# What makes a nanobody better against *Prevotella* TonB?

The patch of target this binder covers is mostly greasy and aromatic, with charged residues of both signs around it. The target is the energy transducer TonB from a *Prevotella* species, a protein family that passes energy to transporters in the outer membrane. The binder is a nanobody, a single antibody domain that usually grips with three loops, CDR1 to CDR3. Nothing here was measured on a real sample: structures and binding outcomes alike are computed.

Target sequence: MKTINCIIMLLGMCMTINAQGLKTYSAHISVMKVEKKVEDKVFDVVEQYPSFPGGEGAMFSYISNNLQYPEKAQKNGIQGRVFIKFIVEKDGSISNVEVNRSVDPDLDNEAMRVIKNMPKWNPAKQNGTEVRAYYYVPVAFRLK

Starting nanobody: EVQLVESGGGLVQAGGSLRLSCVASGISPIVLFRAWYRQPPGNERDWVATIEFSEIKYADSVKGRFTVSRDNAKNTLYLQMNSLEPEDTATYYCWDILNEIWGQGTLVTVSS

Computed backbone of the complex, before any changes:
């Protein structure tokens, strides 16, 4: 019985599967990681940063209109500015939303919710080409 | 590692002008969120100005005399200081709001 092993990722070529399922799983996982790394450059500094549709004023209006002050934080007088880090994808979608600077767990969660629900952005550009880029948005919680 | 480098400080007579620069070295923080502070000799660090996106705010003591600007492609923040007074004598620091990183500072001395 001949067993054909194919190291797809290391060789970048063969998709032939053999009877040794465990080796196949390892090679498959490795290929996925390498392909993601090669395709996943995310820019920190760009010639043209991503923008919210309608500009910065529209972005802050969106946040203000959609922000829901968590009741526990409000009762306890907790205020502050949560900084949310995310990726704006080449198609303007938002991914990898995470807290960059925390204030309070409830405020952090609400800030992330508002960012995750944003419409598509205008993507960043580098050398005239849409690129993936990091972006940071402060979400302010202030009691009147 | 990212560092902020201030430059443009020096000795200037009262009424004069200076332009300070703050540039990030390496893979840099986004210039959209920076601030200028100053530390007069023997005193604590005082806030001067903040830029967040396109919004700029100034301390009352510098309004109308100081202007913040930036060059996004160069990841550089500027502080144009006009009508300088001896009370403006200080080491001026750039602060990256997101990463909480200080620059090394640039000394401004305003002589009477």
């Amino acid at each position: 019985m001949k067993t054909i092993n194919c190291i797809i990722m290391l060789l970048g070529m063969c998709m032939t599967i053999n009877a040794q399922g465990l080796k196949t799983y390892s090679a498959h996982i490795s290929v996925m990681k390498v392909e993601k790394k090669v395709e996943d450059k995310v820019f920190d500094v760009v010639e043209q940063y991503p923008s919210f549709p309608g500009g910065e004023g529209a972005m802050f209006s969106y946040i203000s209109n959609n922000l829901q002050y968590p009741e526990k934080a409000q009762k306890n007088g907790i205020q502050g500015r949560v900084f949310i880090k995310f990726i704006v994808e080449k198609d303007g979608s938002i991914s990898n939303v995470e807290v960059n600077r925390s204030v309070d767990p409830d405020l952090d969660n609400e800030a992330m919710r508002v960012i995750k629900n944003m419409p598509k952005w205008n993507p960043a550009k580098q050398n005239g080409t849409e690129v993936r880029a990091y972006y940071y948005v402060p979400v302010a919680f202030r009691l009147k | 590692e990212v560092q902020l480098v201030e430059s443009g400080g020096g000795l200037v007579q009262a009424g004069g002008s200076l332009r300070l620069s703050c540039v990030a070295s390496g893979i840099s923080p986004i210039v959209l969120f920076r601030a200028w502070y100053r530390q007069p000799p023997g005193n604590e660090r005082d806030w001067v100005a903040t830029i967040e996106f396109s919004e700029i705010k100034y301390a009352d003591s510098v309004k109308g005399r100081f202007t913040v600007s930036r060059d996004n492609a160069k990841n550089t923040l500027y502080l144009q200081m006009n009508s300088l007074e001896p009370e403006d004598t200080a080491t001026y620091y750039c602060w990256d709001i997101l990463n909480e990183i200080w620059g090394q500072g640039t000394l401004v001395t305003v002589s009477s």

Numbering simply runs along each chain, so it won't match antibody schemes. On the target, the patch takes in E56, M59 and F60 on a helix, R81, F83, N100, R101, Y135, Y136 and P138 on strands, and the loop stretch from D44 to Y49. The starting nanobody has no reliable modelled pose, so at first nobody can say what its residues touch. Each step tests swaps on the best design so far, "the baseline".

## 1. I97W/L98H

Both swaps sit in the binder's CDR3. I97 becomes a bulky aromatic and L98 a polar ring; what the old pair touches is unknown. The variant is predicted to associate less readily than the baseline, which stays as it was. The new pose is unreliable too, so no contact explains the drop. Losing a greasy side chain at 98 is one possible reason.

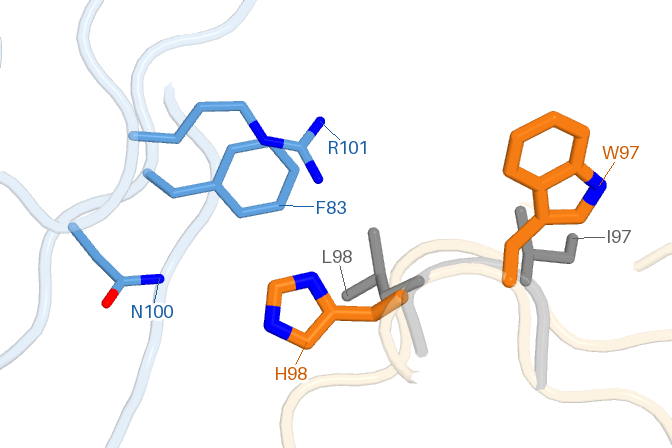
Close-up of I97W/L98H, with old side chains gray, new ones orange and target residues F83, N100 and R101 blue; the old binder is laid onto the new pose. Only one of the repeated predictions is pictured each time, with dashes for its possible hydrogen bonds; some don't hold up in repeat predictions, and the text doesn't count them.

## 2. S28T/L98W

S28T is a small change in CDR1, adding one methyl group, while L98W puts a large aromatic in CDR3. The old contacts are still unknown. Judged against the baseline, the variant's predicted hold on the target is looser, and the swaps are dropped. The model again gives no dependable contacts. Tryptophan is much larger than leucine, so crowding at 98 is a fair guess, but no more than that.

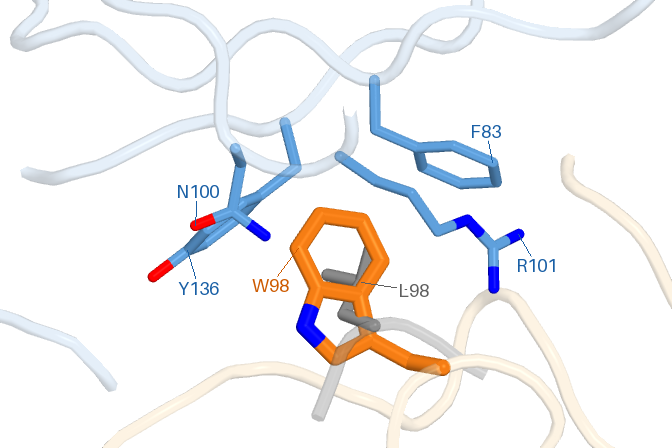
Close-up of L98W, with target residues F83, N100, R101 and Y136.

## 3. S54R/L98I

S54R replaces a small polar residue in the binder's CDR2 with a long, positively charged one. L98I keeps CDR3 greasy and only moves the branch of the side chain. Neither old residue has a known partner. Predicted affinity for the target goes down, and the baseline stands. With no trustworthy pose, the cause stays open; the arginine is the larger chemical change of the two.

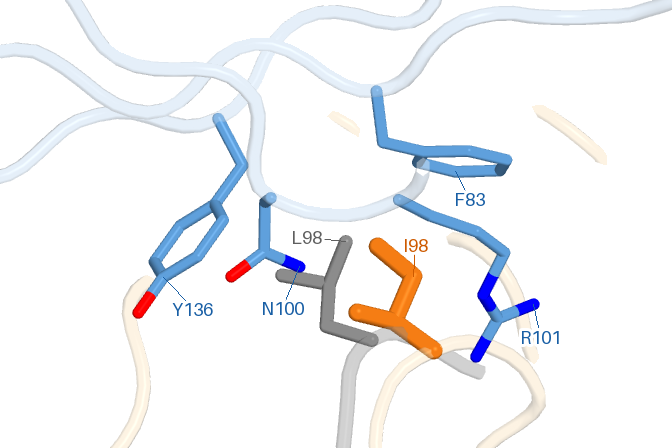
Close-up of L98I, with target residues F83, N100, R101 and Y136.

## 4. F53M/I97V

F53M trades an aromatic in CDR2 for a flexible greasy chain, and I97V trims a little bulk from CDR3. What F53 and I97 do at the interface can't be read yet. Judged against the baseline, the pair confers diminished predicted binding, so neither swap is kept. Both new residues are still greasy, so loss of greasiness is not an obvious explanation, and the contacts offer no other.

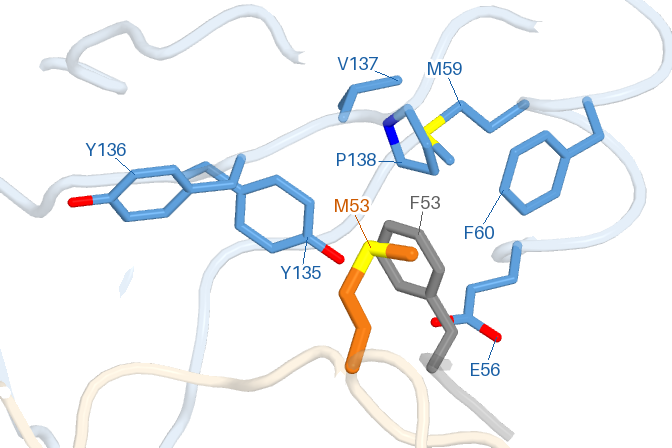
Close-up of F53M, with target residues E56, M59, F60, Y135, Y136, V137 and P138.

## 5. S28T/I30R

S28T returns, now beside I30R, which puts a long positive side chain where CDR1 had a greasy one. The old contacts remain unknown. This variant is expected to associate less readily than the baseline, which is unchanged. No reliable contacts emerge. A charge replacing a greasy residue at 30 may be costly, though S28T could share the blame.

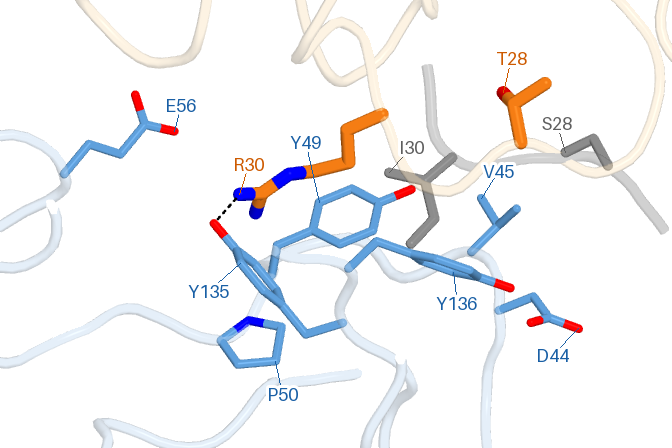
Close-up of S28T/I30R, with target residues D44, V45, Y49, P50, E56, Y135 and Y136.

## 6. I30N/S54V

I30N makes the same CDR1 position polar but uncharged, and S54V turns the small polar CDR2 residue greasy. Neither has a known old contact. Judged against the baseline, the variant's modelled hold on the target is looser, and both swaps are discarded. There is still no pose to lean on. Exchanging polar for greasy at both positions may be the wrong way round, but the two effects can't be separated.

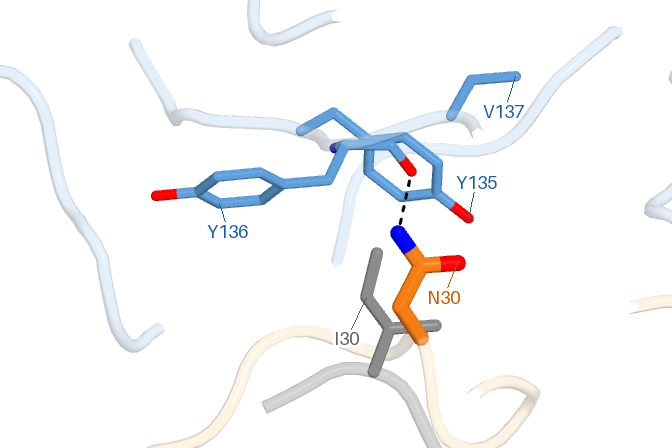
Close-up of I30N, with target residues Y135, Y136 and V137; the old binder is laid onto the new pose.

## 7. I27R/S28G

Both swaps are at the start of CDR1. I27R brings in a positive charge, and S28G removes a side chain altogether. As before, the old residues have no readable contacts. Predicted affinity for the target goes up, so R27 and G28 are carried forward.

This variant has a pose worth reading. R27 lies against the target's D44, with G28 only just within reach of it. A positive residue beside a negative one is a sensible reason for the gain, although the old pose is too uncertain for a direct comparison.

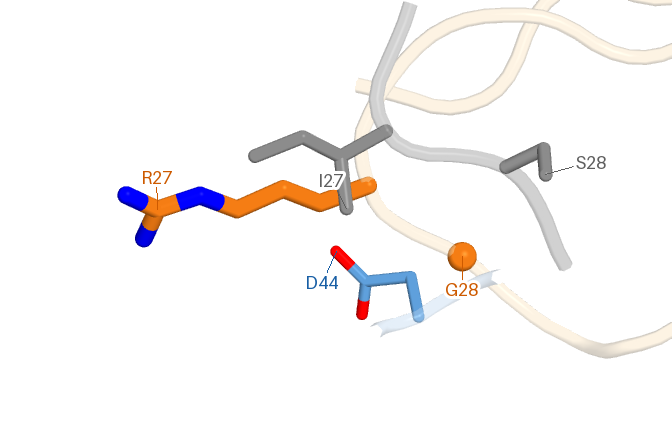
Close-up of I27R/S28G, with target residue D44; the old binder is laid onto the new pose.

## 8. P29Y/L32D

In the baseline, P29 has no steady contact with the target, while L32, also in CDR1, rests against Y135. The swaps put a large aromatic at 29 and a negative charge at 32. Judged against the baseline, P29Y/L32D confers much diminished predicted binding and is not kept. The reliable pose disappears. The likelier culprit is the aspartate, a charged group placed where a greasy one met an aromatic ring, but P29Y is not cleared.

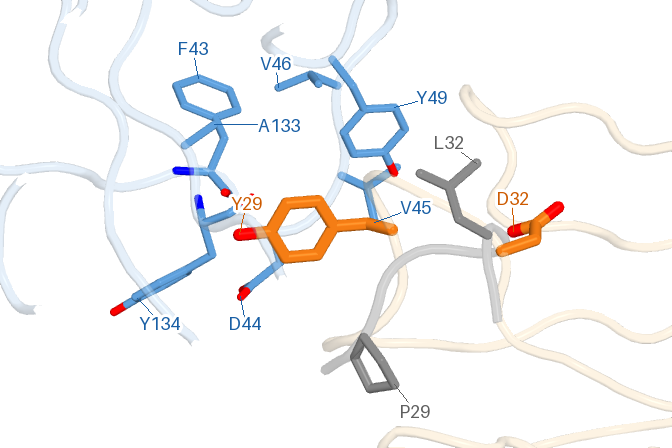
Close-up of P29Y/L32D, with target residues F43, D44, V45, V46, Y49, A133 and Y134; the variant is laid onto the earlier design's pose.

## 9. R34M/F53L

R34, at the end of CDR1, has no steady target contact. F53 in CDR2 is busy, lying against E56, M59, F60, Y135 and P138. The swaps make 34 greasy and 53 smaller. The variant is predicted to associate far more readily than the baseline, and M34 and L53 are carried forward.

L53 keeps E56, F60 and Y135 but gives up M59 and P138, and M34 still has no steady contact. Elsewhere, G28 gains a backbone hydrogen bond to D44 and P29 meets Y49 and Y136, while I30 lets go of Y49 and Y135. The smaller side chain may let CDR1 settle differently, but contacts alone don't account for so large a gain.

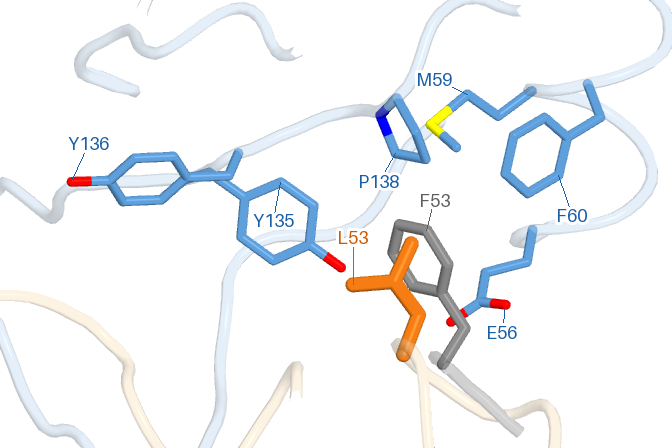
Close-up of F53L, with target residues E56, M59, F60, Y135, Y136 and P138.

## 10. L32P/E100K

L32 now nestles against both Y49 and Y135, and E100 in CDR3 forms a salt bridge with the target's R101. The swaps place a rigid proline at 32 and reverse the charge at 100. Judged against the baseline, the variant's predicted hold on the target is much looser, so both are dropped. No dependable pose survives. Proline restricts the backbone and can't replace leucine's reach, which may be the problem, but the two swaps aren't separated.

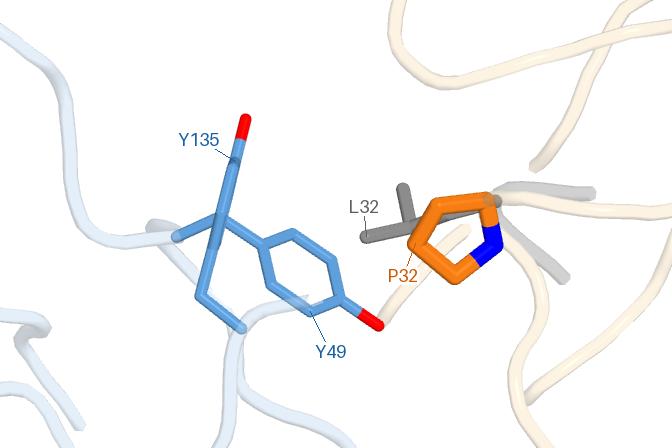
Close-up of L32P, with target residues Y49 and Y135.

## 11. F33N/I97Q

F33 in CDR1 sits among F83, Y136 and P138. I97 in CDR3 contributes a hydrogen bond from its backbone to R101. Both become polar amides. Predicted affinity for the target goes down sharply, and the baseline holds its place. The pose is lost again. Asparagine is a poor substitute for phenylalanine in such greasy company, which is a reasonable explanation, with I97Q as a possible accomplice.

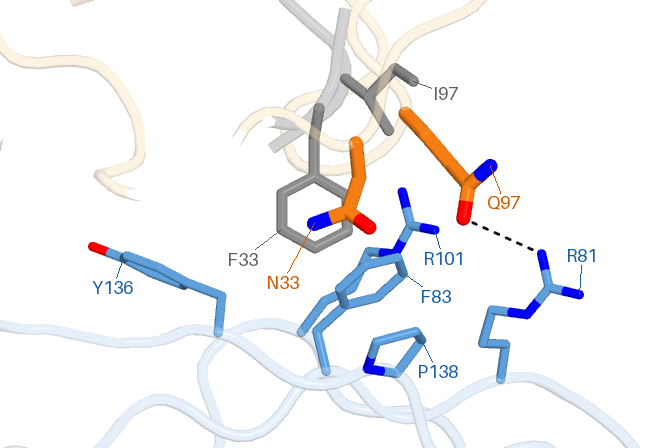
Close-up of F33N/I97Q, with target residues R81, F83, R101, Y136 and P138.

## 12. S54Y/L98V

S54 in CDR2 hydrogen-bonds to E56 through both its backbone and its side chain. L98 in CDR3 lies against F83 and Y136 and adds a backbone hydrogen bond to R101. The swaps make 54 far bulkier and 98 slightly smaller. Judged against the baseline, S54Y/L98V confers much diminished predicted binding, and neither swap stays. The model no longer settles on a pose. Tyrosine may simply be too big for serine's spot, though L98V is also in play.

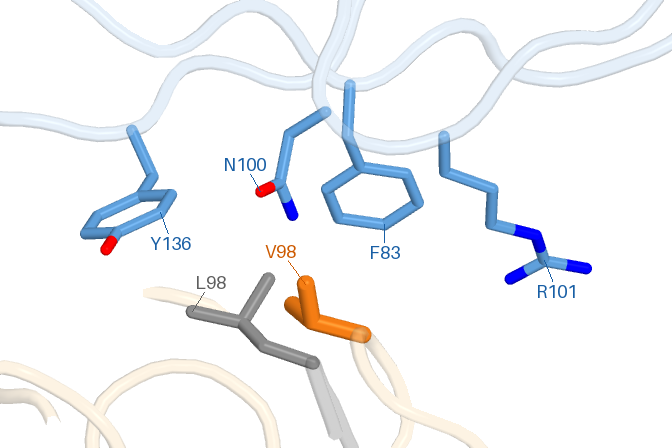
Close-up of L98V, with target residues F83, N100, R101 and Y136.

## 13. P29G/E100R

P29 touches Y49 and Y136, and E100 holds its salt bridge with R101. The swaps strip CDR1's position 29 down to glycine and reverse the charge at 100. The variant is predicted to associate more readily than the baseline, so G29 and R100 are carried forward.

The contacts don't explain this one. G29 is only marginally near V45, and R100 lies along R101 despite the matching charge. R27 loses a salt bridge with D44 and G28 its backbone hydrogen bond there; the one clear addition is I30 against Y136. Glycine's flexibility may help CDR1 adjust, but that is a guess.

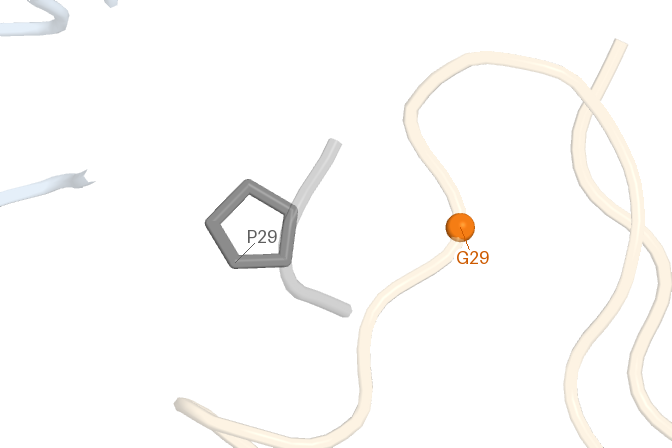
Close-up of P29G, with the old binder laid onto the new pose; no target residue is close enough to be drawn.

## 14. S54N/R100P

S54 still makes its two hydrogen bonds to E56, and R100 lies along R101. Now 54 becomes a larger polar residue and 100 a proline. Judged against the baseline, the variant's predicted hold on the target is much looser, and the swaps go no further. The pose falls apart. Asparagine can still hydrogen-bond, so polarity alone may not be enough at 54; its extra size or the rigid proline could be responsible.

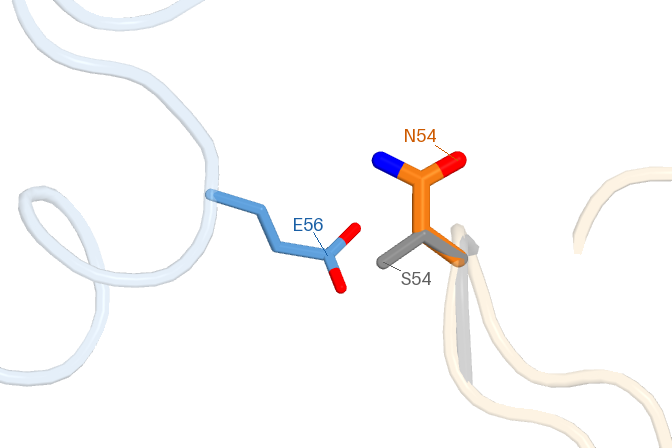
Close-up of S54N, with target residue E56; the variant is laid onto the earlier design's pose.

## 15. I97R/R100H

I97 offers its backbone hydrogen bond to R101, and R100 runs alongside that same target residue. The swaps give 97 a long positive chain and 100 a smaller ring. Predicted affinity for the target goes down sharply, leaving the baseline in place. No reliable contacts remain. A charged side chain may not suit position 97, even though the contact seen there uses only the backbone.

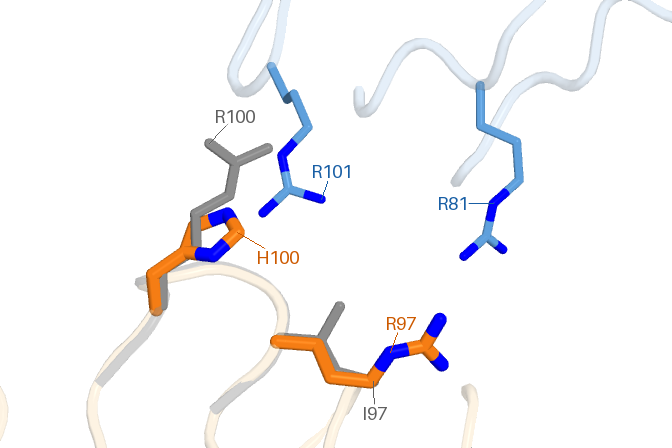
Close-up of I97R/R100H, with target residues R81 and R101; the variant is laid onto the earlier design's pose.

## 16. L32F/R100D

L32 touches Y49 and Y135, and R100 is beside R101. The swaps enlarge the greasy residue at 32 and turn the charge at 100 negative. Judged against the baseline, L32F/R100D confers much diminished predicted binding and is dropped. Here the pose survives: F32 keeps both tyrosines, but D100 has only a marginal contact with R101, and framework residue N72 loses E47. Aspartate's shorter reach may matter more than its opposite charge.

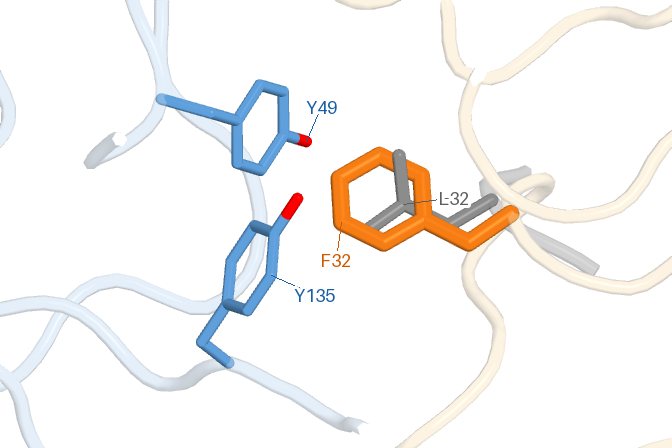
Close-up of L32F, with target residues Y49 and Y135.

## 17. G29Y/L32F

G29 sits at the edge of V45's reach, and L32 again meets Y49 and Y135. Both CDR1 positions become large aromatics. The variant is predicted to associate far less readily than the baseline, which remains unchanged. F32 keeps both tyrosines, Y29 makes only fringe contact with D44 and V45, and N72 again loses E47. Added bulk may disturb the fit around CDR1, but these few contact changes don't explain so large a drop.

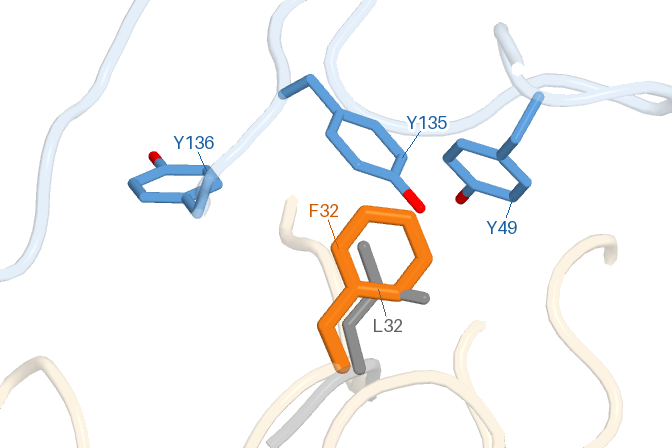
Close-up of L32F, with target residues Y49, Y135 and Y136.

## Where the design ends up

The overall best is the step 13 design, which carries I27R, S28G, P29G, R34M, F53L and E100R. Its predicted binding is far better than the starting nanobody's, and its modelled interface is a confident one.

Final nanobody: EVQLVESGGGLVQAGGSLRLSCVASGRGGIVLFMAWYRQPPGNERDWVATIELSEIKYADSVKGRFTVSRDNAKNTLYLQMNSLEPEDTATYYCWDILNRIWGQGTLVTVSS

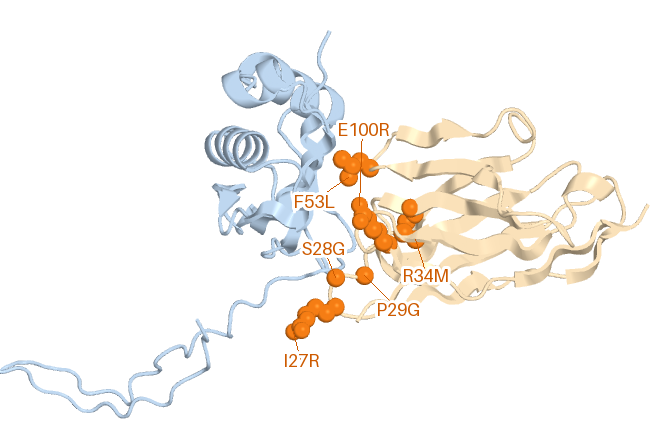
The whole final complex, with the target pale blue, the binder pale orange and the side chains that differ from the start as orange spheres.

## What this target wants from a binder

The predictions favor a greasy core. L32 against Y49 and Y135, F33 against F83, Y136 and P138, L53 against E56, F60 and Y135, and L98 against F83 and Y136 carry most of it, with I30 helping at D44 and Y136. Greasiness is not sufficient, though. At 98, even isoleucine and valine come with losses, and phenylalanine at 32 keeps its contacts yet appears only in weaker variants. Size and shape seem to count, but every swap there came with a partner.

Around that core, the predictions favor a small serine at 54, bonded to E56; arginine, valine, tyrosine and asparagine all arrive with losses. They also favor keeping I97, whose backbone bonds to R101, since all four replacements tried there fare worse in their pairs. E52, in a salt bridge with R81, and framework residues N72, near E47 and Y49, and N75, near V45, were never swapped, so their importance is only inferred from contacts.

Early CDR1 seems to prefer little bulk: glycine at 28 and 29 belongs to the improved designs, while tyrosine at 29 appears in two much weaker ones. Position 100 is the puzzle. Arginine is in the best design despite facing R101, while lysine, proline, histidine and aspartate all come with large losses, so simple charge matching is a poor guide there. What the predictions advise against most consistently is charge or polarity in the greasy core, proline at 32 or 100, and extra bulk at 54.